Side-chain preferences of a minibinder against Immunity protein 26

The target is Immunity protein 26 from Paenibacillus, or possibly one domain of it: MNVFSIDMQTSKYVNVGHPVITIDGIPFDLYLHNLYPDNLYLGLIPTIIDWIGLKEEAEFVLRRFISEEEIVILPILMCPDDCDLTCTLIVAEVLKSDDQVIWRRIGVDSSNLGIPYNYELVGKEVTWLDLVPEMKFSNDKYIENLKTIYKPIE

The starting design is a minibinder of 78 residues: SILAKIAEARALARRGELPFPHGGVYAVMDLEEIRAYRAEVARRVGEGNERAFRQEFRRAFVQDPERYFDFLEENFRR

Computed backbone of the complex, before any changes:
Amino acid sequence: MNVFSIDMQTSKYVNVGHPVITIDGIPFDLYLHNLYPDNLYLGLIPTIIDWIGLKEEAEFVLRRFISEEEIVILPILMCPDDCDLTCTLIVAEVLKSDDQVIWRRIGVDSSNLGIPYNYELVGKEVTWLDLVPEMKFSNDKYIENLKTIYKPIE
Amino acid sequence: SILAKIAEARALARRGELPFPHGGVYAVMDLEEIRAYRAEVARRVGEGNERAFRQEFRRAFVQDPERYFDFLEENFRR
């Protein structure tokens, strides 16, 4: 079982306190950077619903988080510059079971969303990051921790 | 116009008034304006290339906010 936690941090890229996804004690953007140092992953932030500027993008991300589908492609990290889904978007292939959640693969969404943008196409083409292993989390800790990131829109 | 929005955002940034986290040109646009902006970017760079184009904005913004606005103006002046 991997240990999922949320830490509050600042960085040289975001000088405001924000949640950071931490897996087995390592901030996930740093983890990805260590595996892929040339890909500009350091400084990516969670897809924090409150920080996504476009309401339709925030609603889409929330729909993926609350989806009851067995397998879902979930946005997890975004560029902090504009906080939108059309720059670098890291996704997880999430499989839910009775007592655990599995991040089967992690990748960079490369889907062509069309014009006007159809966000349901997110996940159609993903560059999967092969060096990232499958990760398994306790269902209770996963849901509780991720509520900080995927808050319902009020 | 897009050039007018770039100028407006730059003026706010110079006064320290551009709201975070939307420190780019989106801060001065409503939803319809953002959609028009994205469509124009896709027209200029080709459908499917706009994410790579947006990555250049990220690189520019991280280095220097003035470079970010200069890069935008150059791209929308033709």
């Amino acid at each position: 079982m991997n240990v999922f936690s949320i830490d509050m941090q600042t960085s040289k890229y975001v000088n405001v306190g924000h949640p950071v996804i931490t897996i087995d004690g390592i901030p996930f953007d740093l983890y990805l950077h260590n595996l892929y140092p040339d890909n500009l992953y350091l400084g990516l932030i969670p897809t924090i619903i409150d920080w996504i500027g476009l309401k339709e993008e925030a609603e889409f991300v929330l729909r993926r988080f609350i989806s009851e589908e067995e397998i879902v492609i979930l946005p997890i990290l975004m560029c902090p510059d504009d906080c939108d889904l059309t720059c670098t978007l890291i996704v997880a292939e999430v499989l839910k079971s009775d007592d655990q959640v599995i991040w089967r693969r992690i990748g960079v969404d490369s889907s062509n969303l069309g014009i006007p943008y159809n966000y349901e196409l997110v996940g159609k083409e993903v560059t999967w990051l092969d060096l990232v292993p499958e990760m398994k989390f306790s269902n209770d800790k996963y849901i509780e921790n991720l509520k900080t990131i995927y808050k319902p829109i009020e | 116009s897009i050039l007018a929005k770039i100028a407006e955002a730059r003026a706010l940034a110079r006064r320290g008034e551009l709201p975070f986290p939307h420190g780019g040109v989106y801060a001065v646009m409503d939803l319809e304006e953002i959609r028009a902006y994205r469509a124009e970017v896709a027209r200029r760079v080709g459908e499917g290339n706009e994410r790579a184009f947006r990555q250049e904005f990220r690189r520019a913004f991280v280095q220097d906010p003035e470079r970010y606005f200069d890069f935008l103006e150059e791209n929308f002046r033709r």

The target site consists mostly of loops. One, from C79 to L89, carries the acidic D81, D82 and D84. Other parts include W51 to E57, Y13, V16, L40 to L44, and D109 to Y119. All structures and binding effects described here come from computation rather than measurement. Each variant is built on, and compared with, the best design so far, called the incumbent.

(1) The first variant changes P to D at position 21, R to M at position 38 and E to L at position 50. The starting design has no reliable placement on the target, so its contacts are unknown. Predicted affinity for the target worsens. The variant cannot be placed reliably either, leaving the loss unexplained.

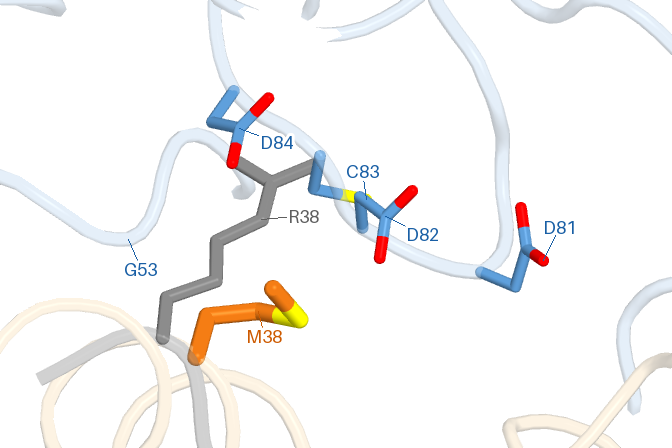
R to M at position 38 near target D81 to D84, with the old binder laid onto the new pose, the old side chain gray, the new orange and target residues blue. Only one of the repeated predictions is pictured each time, with dashes for its possible hydrogen bonds; the description keeps to bonds found in a majority of the models.

(2) R changes to H at position 35, and R to N at positions 38 and 58. One would expect this variant to bind more weakly than the incumbent. Its pose is uncertain, although losing three positive charges may be unfavorable against an acidic site.

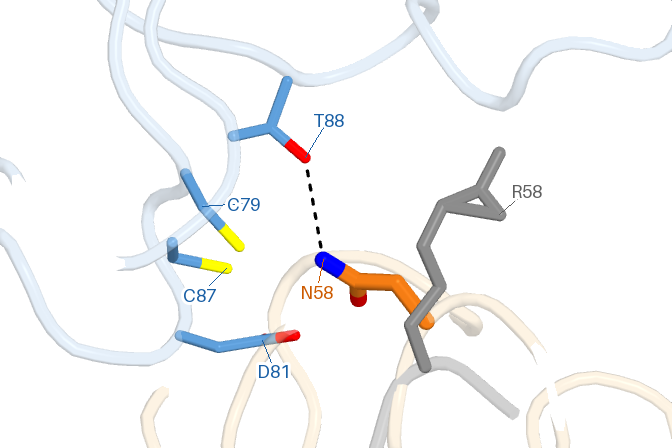
R to N at position 58, overlaid near target C79, D81, C87 and T88.

(3) Engineered into the incumbent, R to V at position 51 is predicted to loosen binding. No contacts can be assigned, but this lone change shows that arginine is preferred here to the short, branched valine.

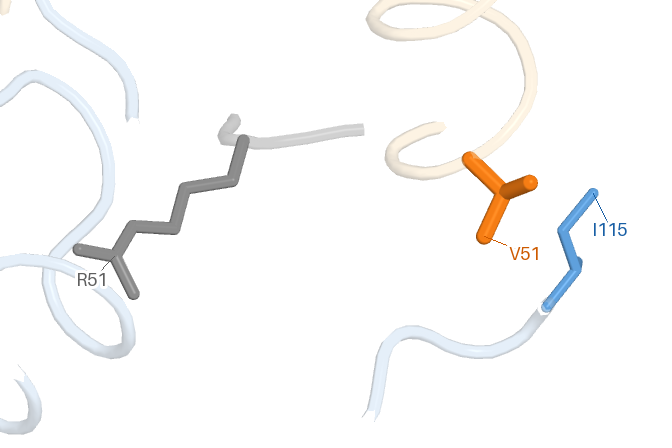
R to V at position 51, overlaid near target I115.

(4) The changes are Y to E at position 26 and R to F at position 51. The binder's modelled hold on the target is looser. With no dependable pose, the two effects cannot be separated.

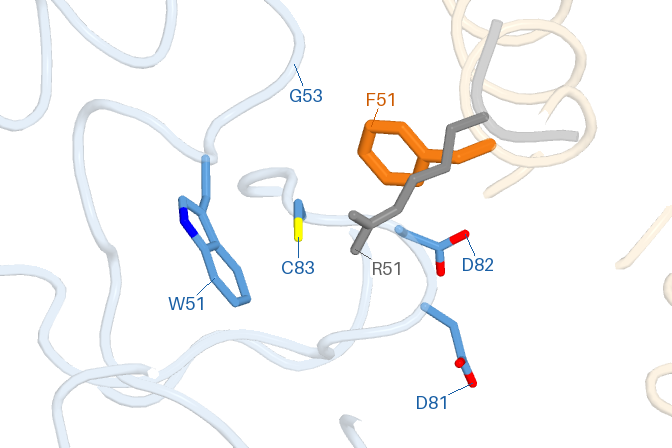
R to F at position 51, overlaid near target W51, G53 and D81 to C83.

(5) This variant combines E to Y at position 47, R to M at position 51 and Y to R at position 68. Its computed affinity seems about the same as that of the incumbent, which stays. The pose remains unresolved; methionine may be tolerated, or the other changes may offset its cost.

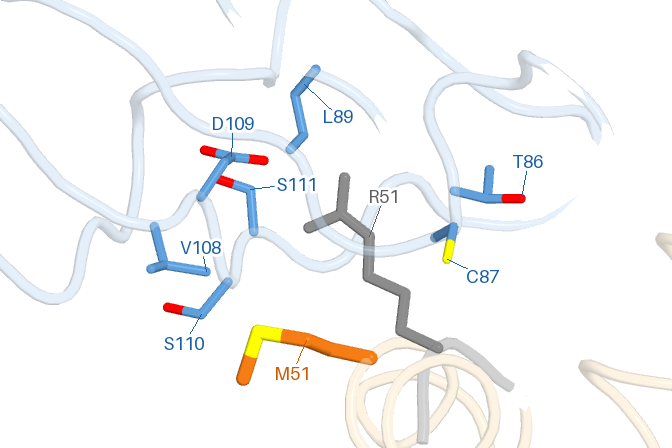
R to M at position 51, with target T86, C87 and D109 to S111.

(6) Next come F to H at position 20 and R to S at position 38. Predicted affinity worsens, and there are no trustworthy contacts to say why.

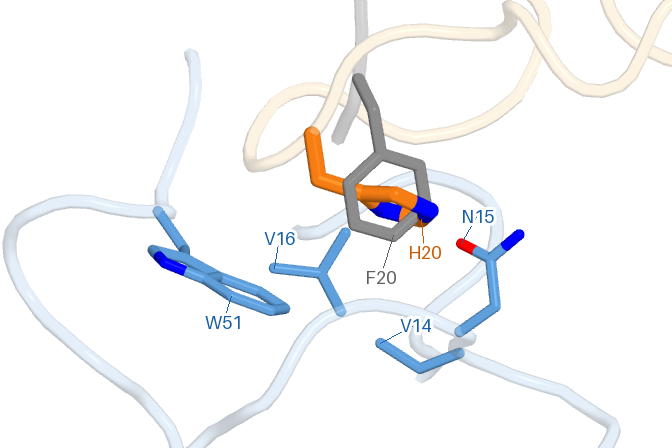
F to H at position 20, with target V14, N15, V16 and W51.

(7) R changes to N at position 38, A to N at position 39 and R to A at position 58. One would expect weaker binding than from the incumbent, still the starting design. Lost positive charge is again a possible cause, though the placement is unsettled.

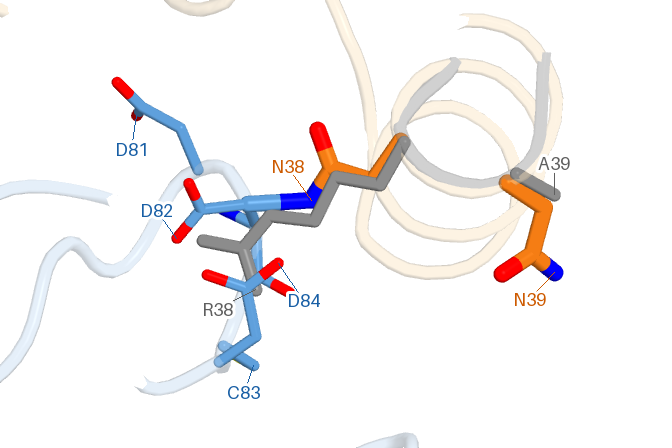
R to N at position 38 and A to N at position 39, overlaid near target D81 to D84.

(8) Introduced into the incumbent, L to E at position 31 is predicted to tighten binding greatly, and the change is carried forward. The binder now has a credible pose, in which E31, in its second helix, lies against target L54 and hydrogen bonds to the backbone of target K55. Glutamate probably helps fix the helix in place by accepting a hydrogen bond, which leucine's side chain cannot do.

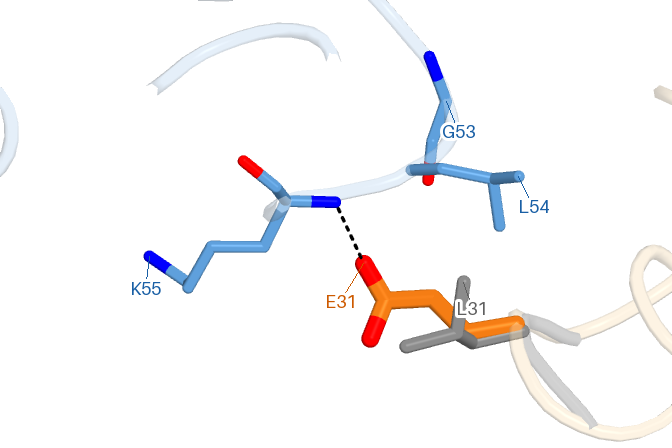
L to E at position 31, overlaid near target G53, L54 and K55.

(9) The changes are F to M at position 20, E to L at position 31 and R to G at position 38. In the incumbent, loop residue F20 touches target V14 and V16, and E31 engages L54 and K55. R38, in the second helix, forms a salt bridge with target E57 and touches T86 and Y117. The modelled hold is far looser, and the pose becomes uncertain again. Restoring L31 is the likeliest cause, though the other changes may contribute.

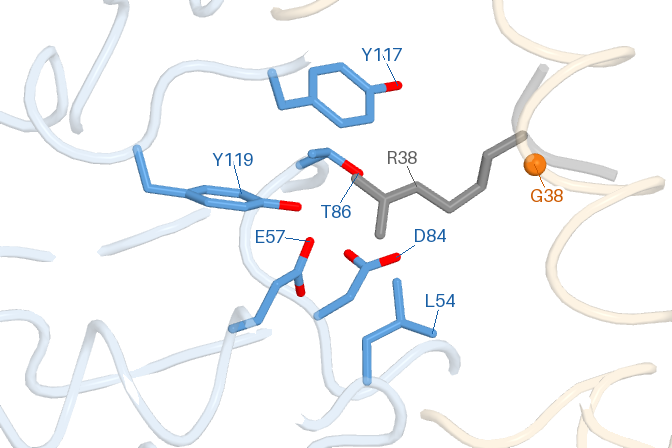
R to G at position 38, laid onto the earlier pose near target E57, D84, T86 and Y117.

(10) This variant has R to H at position 38 and E to Y at position 50. R38 pairs with target E57, while E50, in the third helix, only grazes target T86, I115 and Y117. Computed affinity appears lower. H38 hydrogen bonds to target D84, Y50 rests on T86 and Y117, and binder R51 gains a bond to the S111 backbone. These additions apparently fail to repay the lost salt bridge.

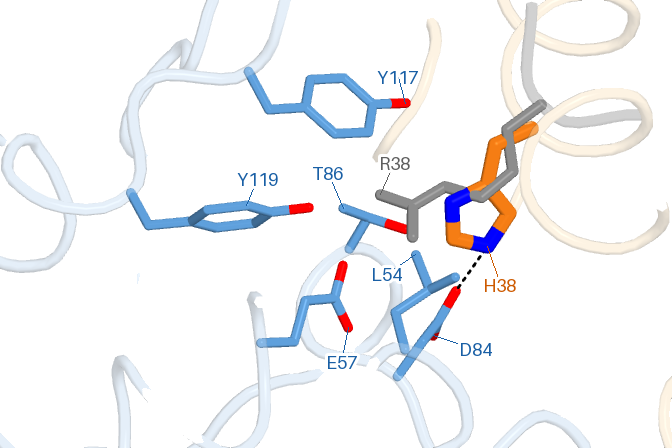
R to H at position 38, with target E57, D84, T86 and Y117.

(11) Next come Y to W at position 26 and R to H at position 54. Loop residue Y26 lies against target D82 and D84 and hydrogen bonds to D84. R54, in the third helix, forms salt bridges with both and a hydrogen bond with T86. Predicted affinity worsens. W26 still touches the aspartates and H54 touches target T86 and C87, but those polar bonds disappear, as does the bridge from binder R58 to target D81. The acidic loop seems to need charged or hydrogen-bonding partners as well as packing.

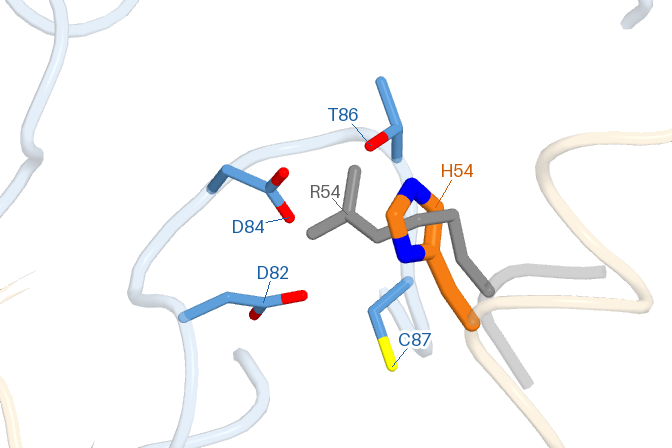
R to H at position 54, with target D82, D84, T86 and C87.

(12) H changes to Y at position 22, and F to A at position 57. Loop residue H22 only brushes target W51, G53 and P80 to C83, while F57, in the third helix, makes no lasting contact. One would expect this variant to bind far more tightly, and it becomes the incumbent. Y22 hydrogen bonds to the target G53 backbone and settles against G53, D82 and C83, while the backbones of binder V25 and Y26 gain bonds to D82. A better-seated loop is the plausible reason, although A57, which has no steady contact, could act indirectly.

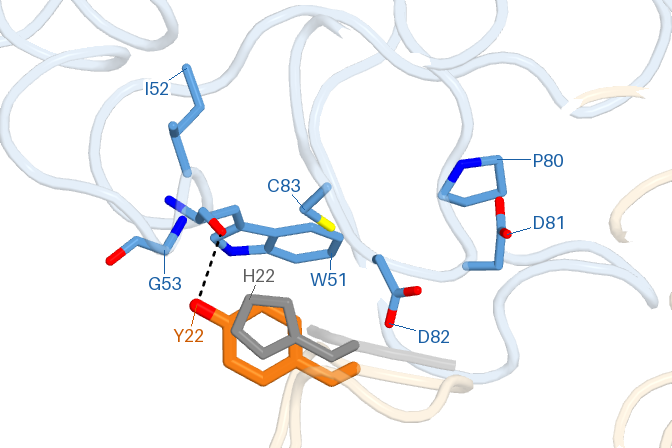
H to Y at position 22, with target W51, G53 and P80 to C83.

(13) E changes to I at position 47, a loop residue that leans on target I115. Engineered into the incumbent, this change is predicted to roughly preserve binding, and it is not kept. I47 also touches I115, and binder R54 gains contact with target T86. The charge at position 47 apparently matters little.

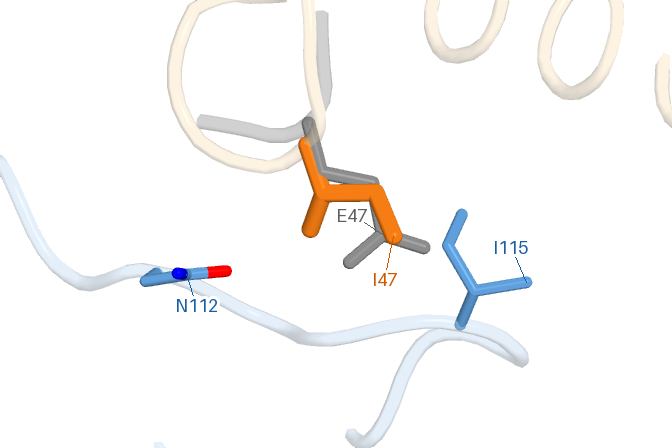
E to I at position 47, with target N112 and I115.

(14) The changes are F to E at position 20, Y to Q at position 22 and R to Y at position 58. F20 touches target V16 and W51, Y22 bonds to the G53 backbone, and R58, in the third helix, bonds to the L40 and L42 backbones and touches C79 and C87. The modelled hold is tighter, and all three changes are carried forward. E20 keeps the V16 contact, Q22 bonds to the backbones of target W51 and C83, and Y58 spreads across target L44, C79, P80, D81 and C87. The ring may suit this largely nonpolar patch, and the amide the exposed backbone, but neither effect is isolated.

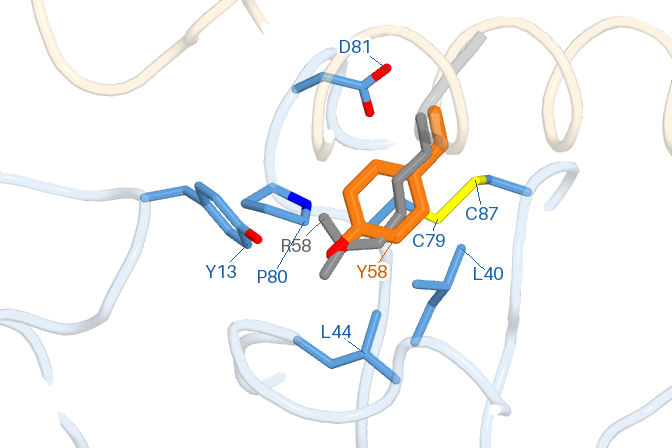
R to Y at position 58, with target L40, L44, C79 to D81 and C87.

(15) This variant combines E to Q at position 47, R to L at position 51 and Y to I at position 58. E47 bonds to the target I115 backbone, and Y58 covers the patch around P80. R51, in the third helix, forms a salt bridge with target D109 and bonds to the L85, D109 and S111 backbones. Computed affinity appears far lower. Q47 merely touches I115, L51 reaches only C87, and I58 retains only D81 and C87. Losing both the arginine's polar network and the ring's coverage probably accounts for the drop.

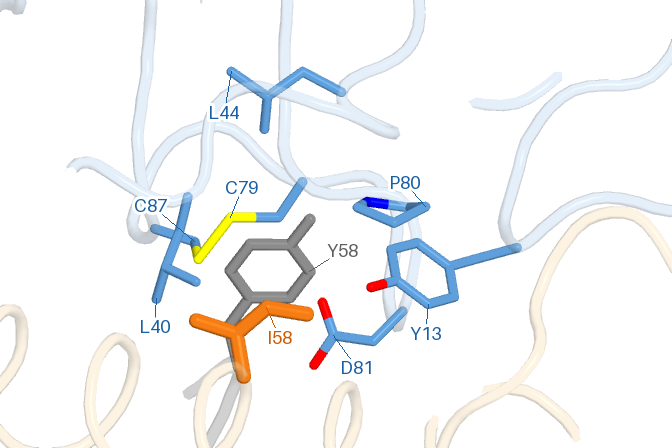
Y to I at position 58, with target L44, C79 to D81 and C87.

(16) Next come R to L at position 35, E to A at position 47 and R to M at position 54. R35, in the second helix, pairs with target E56, and E47 bonds to the I115 backbone. R54 forms salt bridges with target D81 and D84 and bonds to the D82 backbone. Predicted affinity worsens. L35 still packs against target L54, A47 against I115, and M54 against T86 and C87, but their polar bonds are gone. Binder Q22, V25 and Y26 also lose bonds to target C83 and D82, suggesting that the cost spreads to the binder's loop.

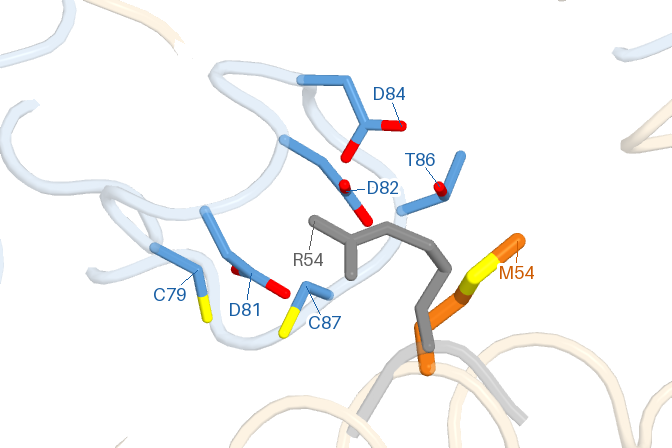
R to M at position 54, with target D81, D82, D84, T86 and C87.

(17) E changes to Y at position 50, and R to K at position 54. E50 skims target T86, I115 and Y117, while R54 engages D81, D82 and D84. One would expect this variant to bind more weakly than the incumbent. Y50 rests on T86 and Y117, and K54 pairs with D82 and D84, but the same bonds from binder Q22, V25 and Y26 vanish as with methionine. Charge alone may not replace arginine's branched hydrogen-bonding group, though Y50, also present in variant 10, could share the blame.

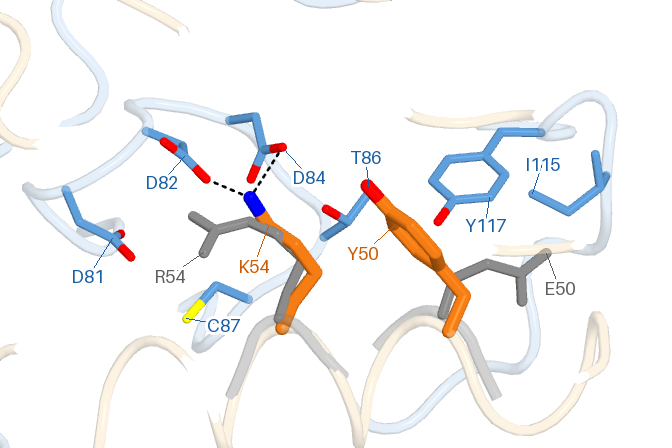
R to K at position 54 and E to Y at position 50, with target D81, D82, D84, T86 and Y117.

The best design overall is variant 14, which differs from the start by E20, Q22, E31, A57 and Y58. Its interface is modelled with confidence, and it is predicted to bind far better than the starting design. Its sequence is: SILAKIAEARALARRGELPEPQGGVYAVMDEEEIRAYRAEVARRVGEGNERAFRQEAYRAFVQDPERYFDFLEENFRR

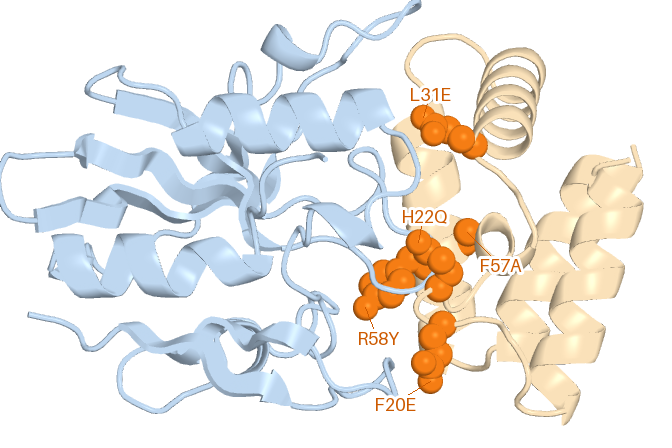
The whole final complex, with the target pale blue, the binder pale orange and side chains that differ from the start as orange spheres.

The predictions favor a binder that surrounds the target's acidic loop with hydrogen-bond donors and positive charge. The binder backbone from G23 to Y26 bonds to target D81 and D82, Y26 and Y68 add bonds to D84 and D82, and R54 spans D81 and D84. Arginine is also favored at position 38, bridging target E57 and D84, and at position 51, reaching D109 and nearby backbone.

Around this core, the predictions favor glutamate at position 31 against target L54 and K55, the one gain traced to a single change. They also favor a side chain at position 22 that bonds to target backbone, such as glutamine or tyrosine, and a tyrosine at position 58 over the patch around target P80. Position 47 tolerates isoleucine as well as glutamate.

They disfavor leucine at position 31, valine at position 51 and, more generally, trading polar bonds for packing alone. Every variant that replaces R38 or R54 fares worse, even with lysine at position 54, so both arginines are best retained, although neither is changed in isolation.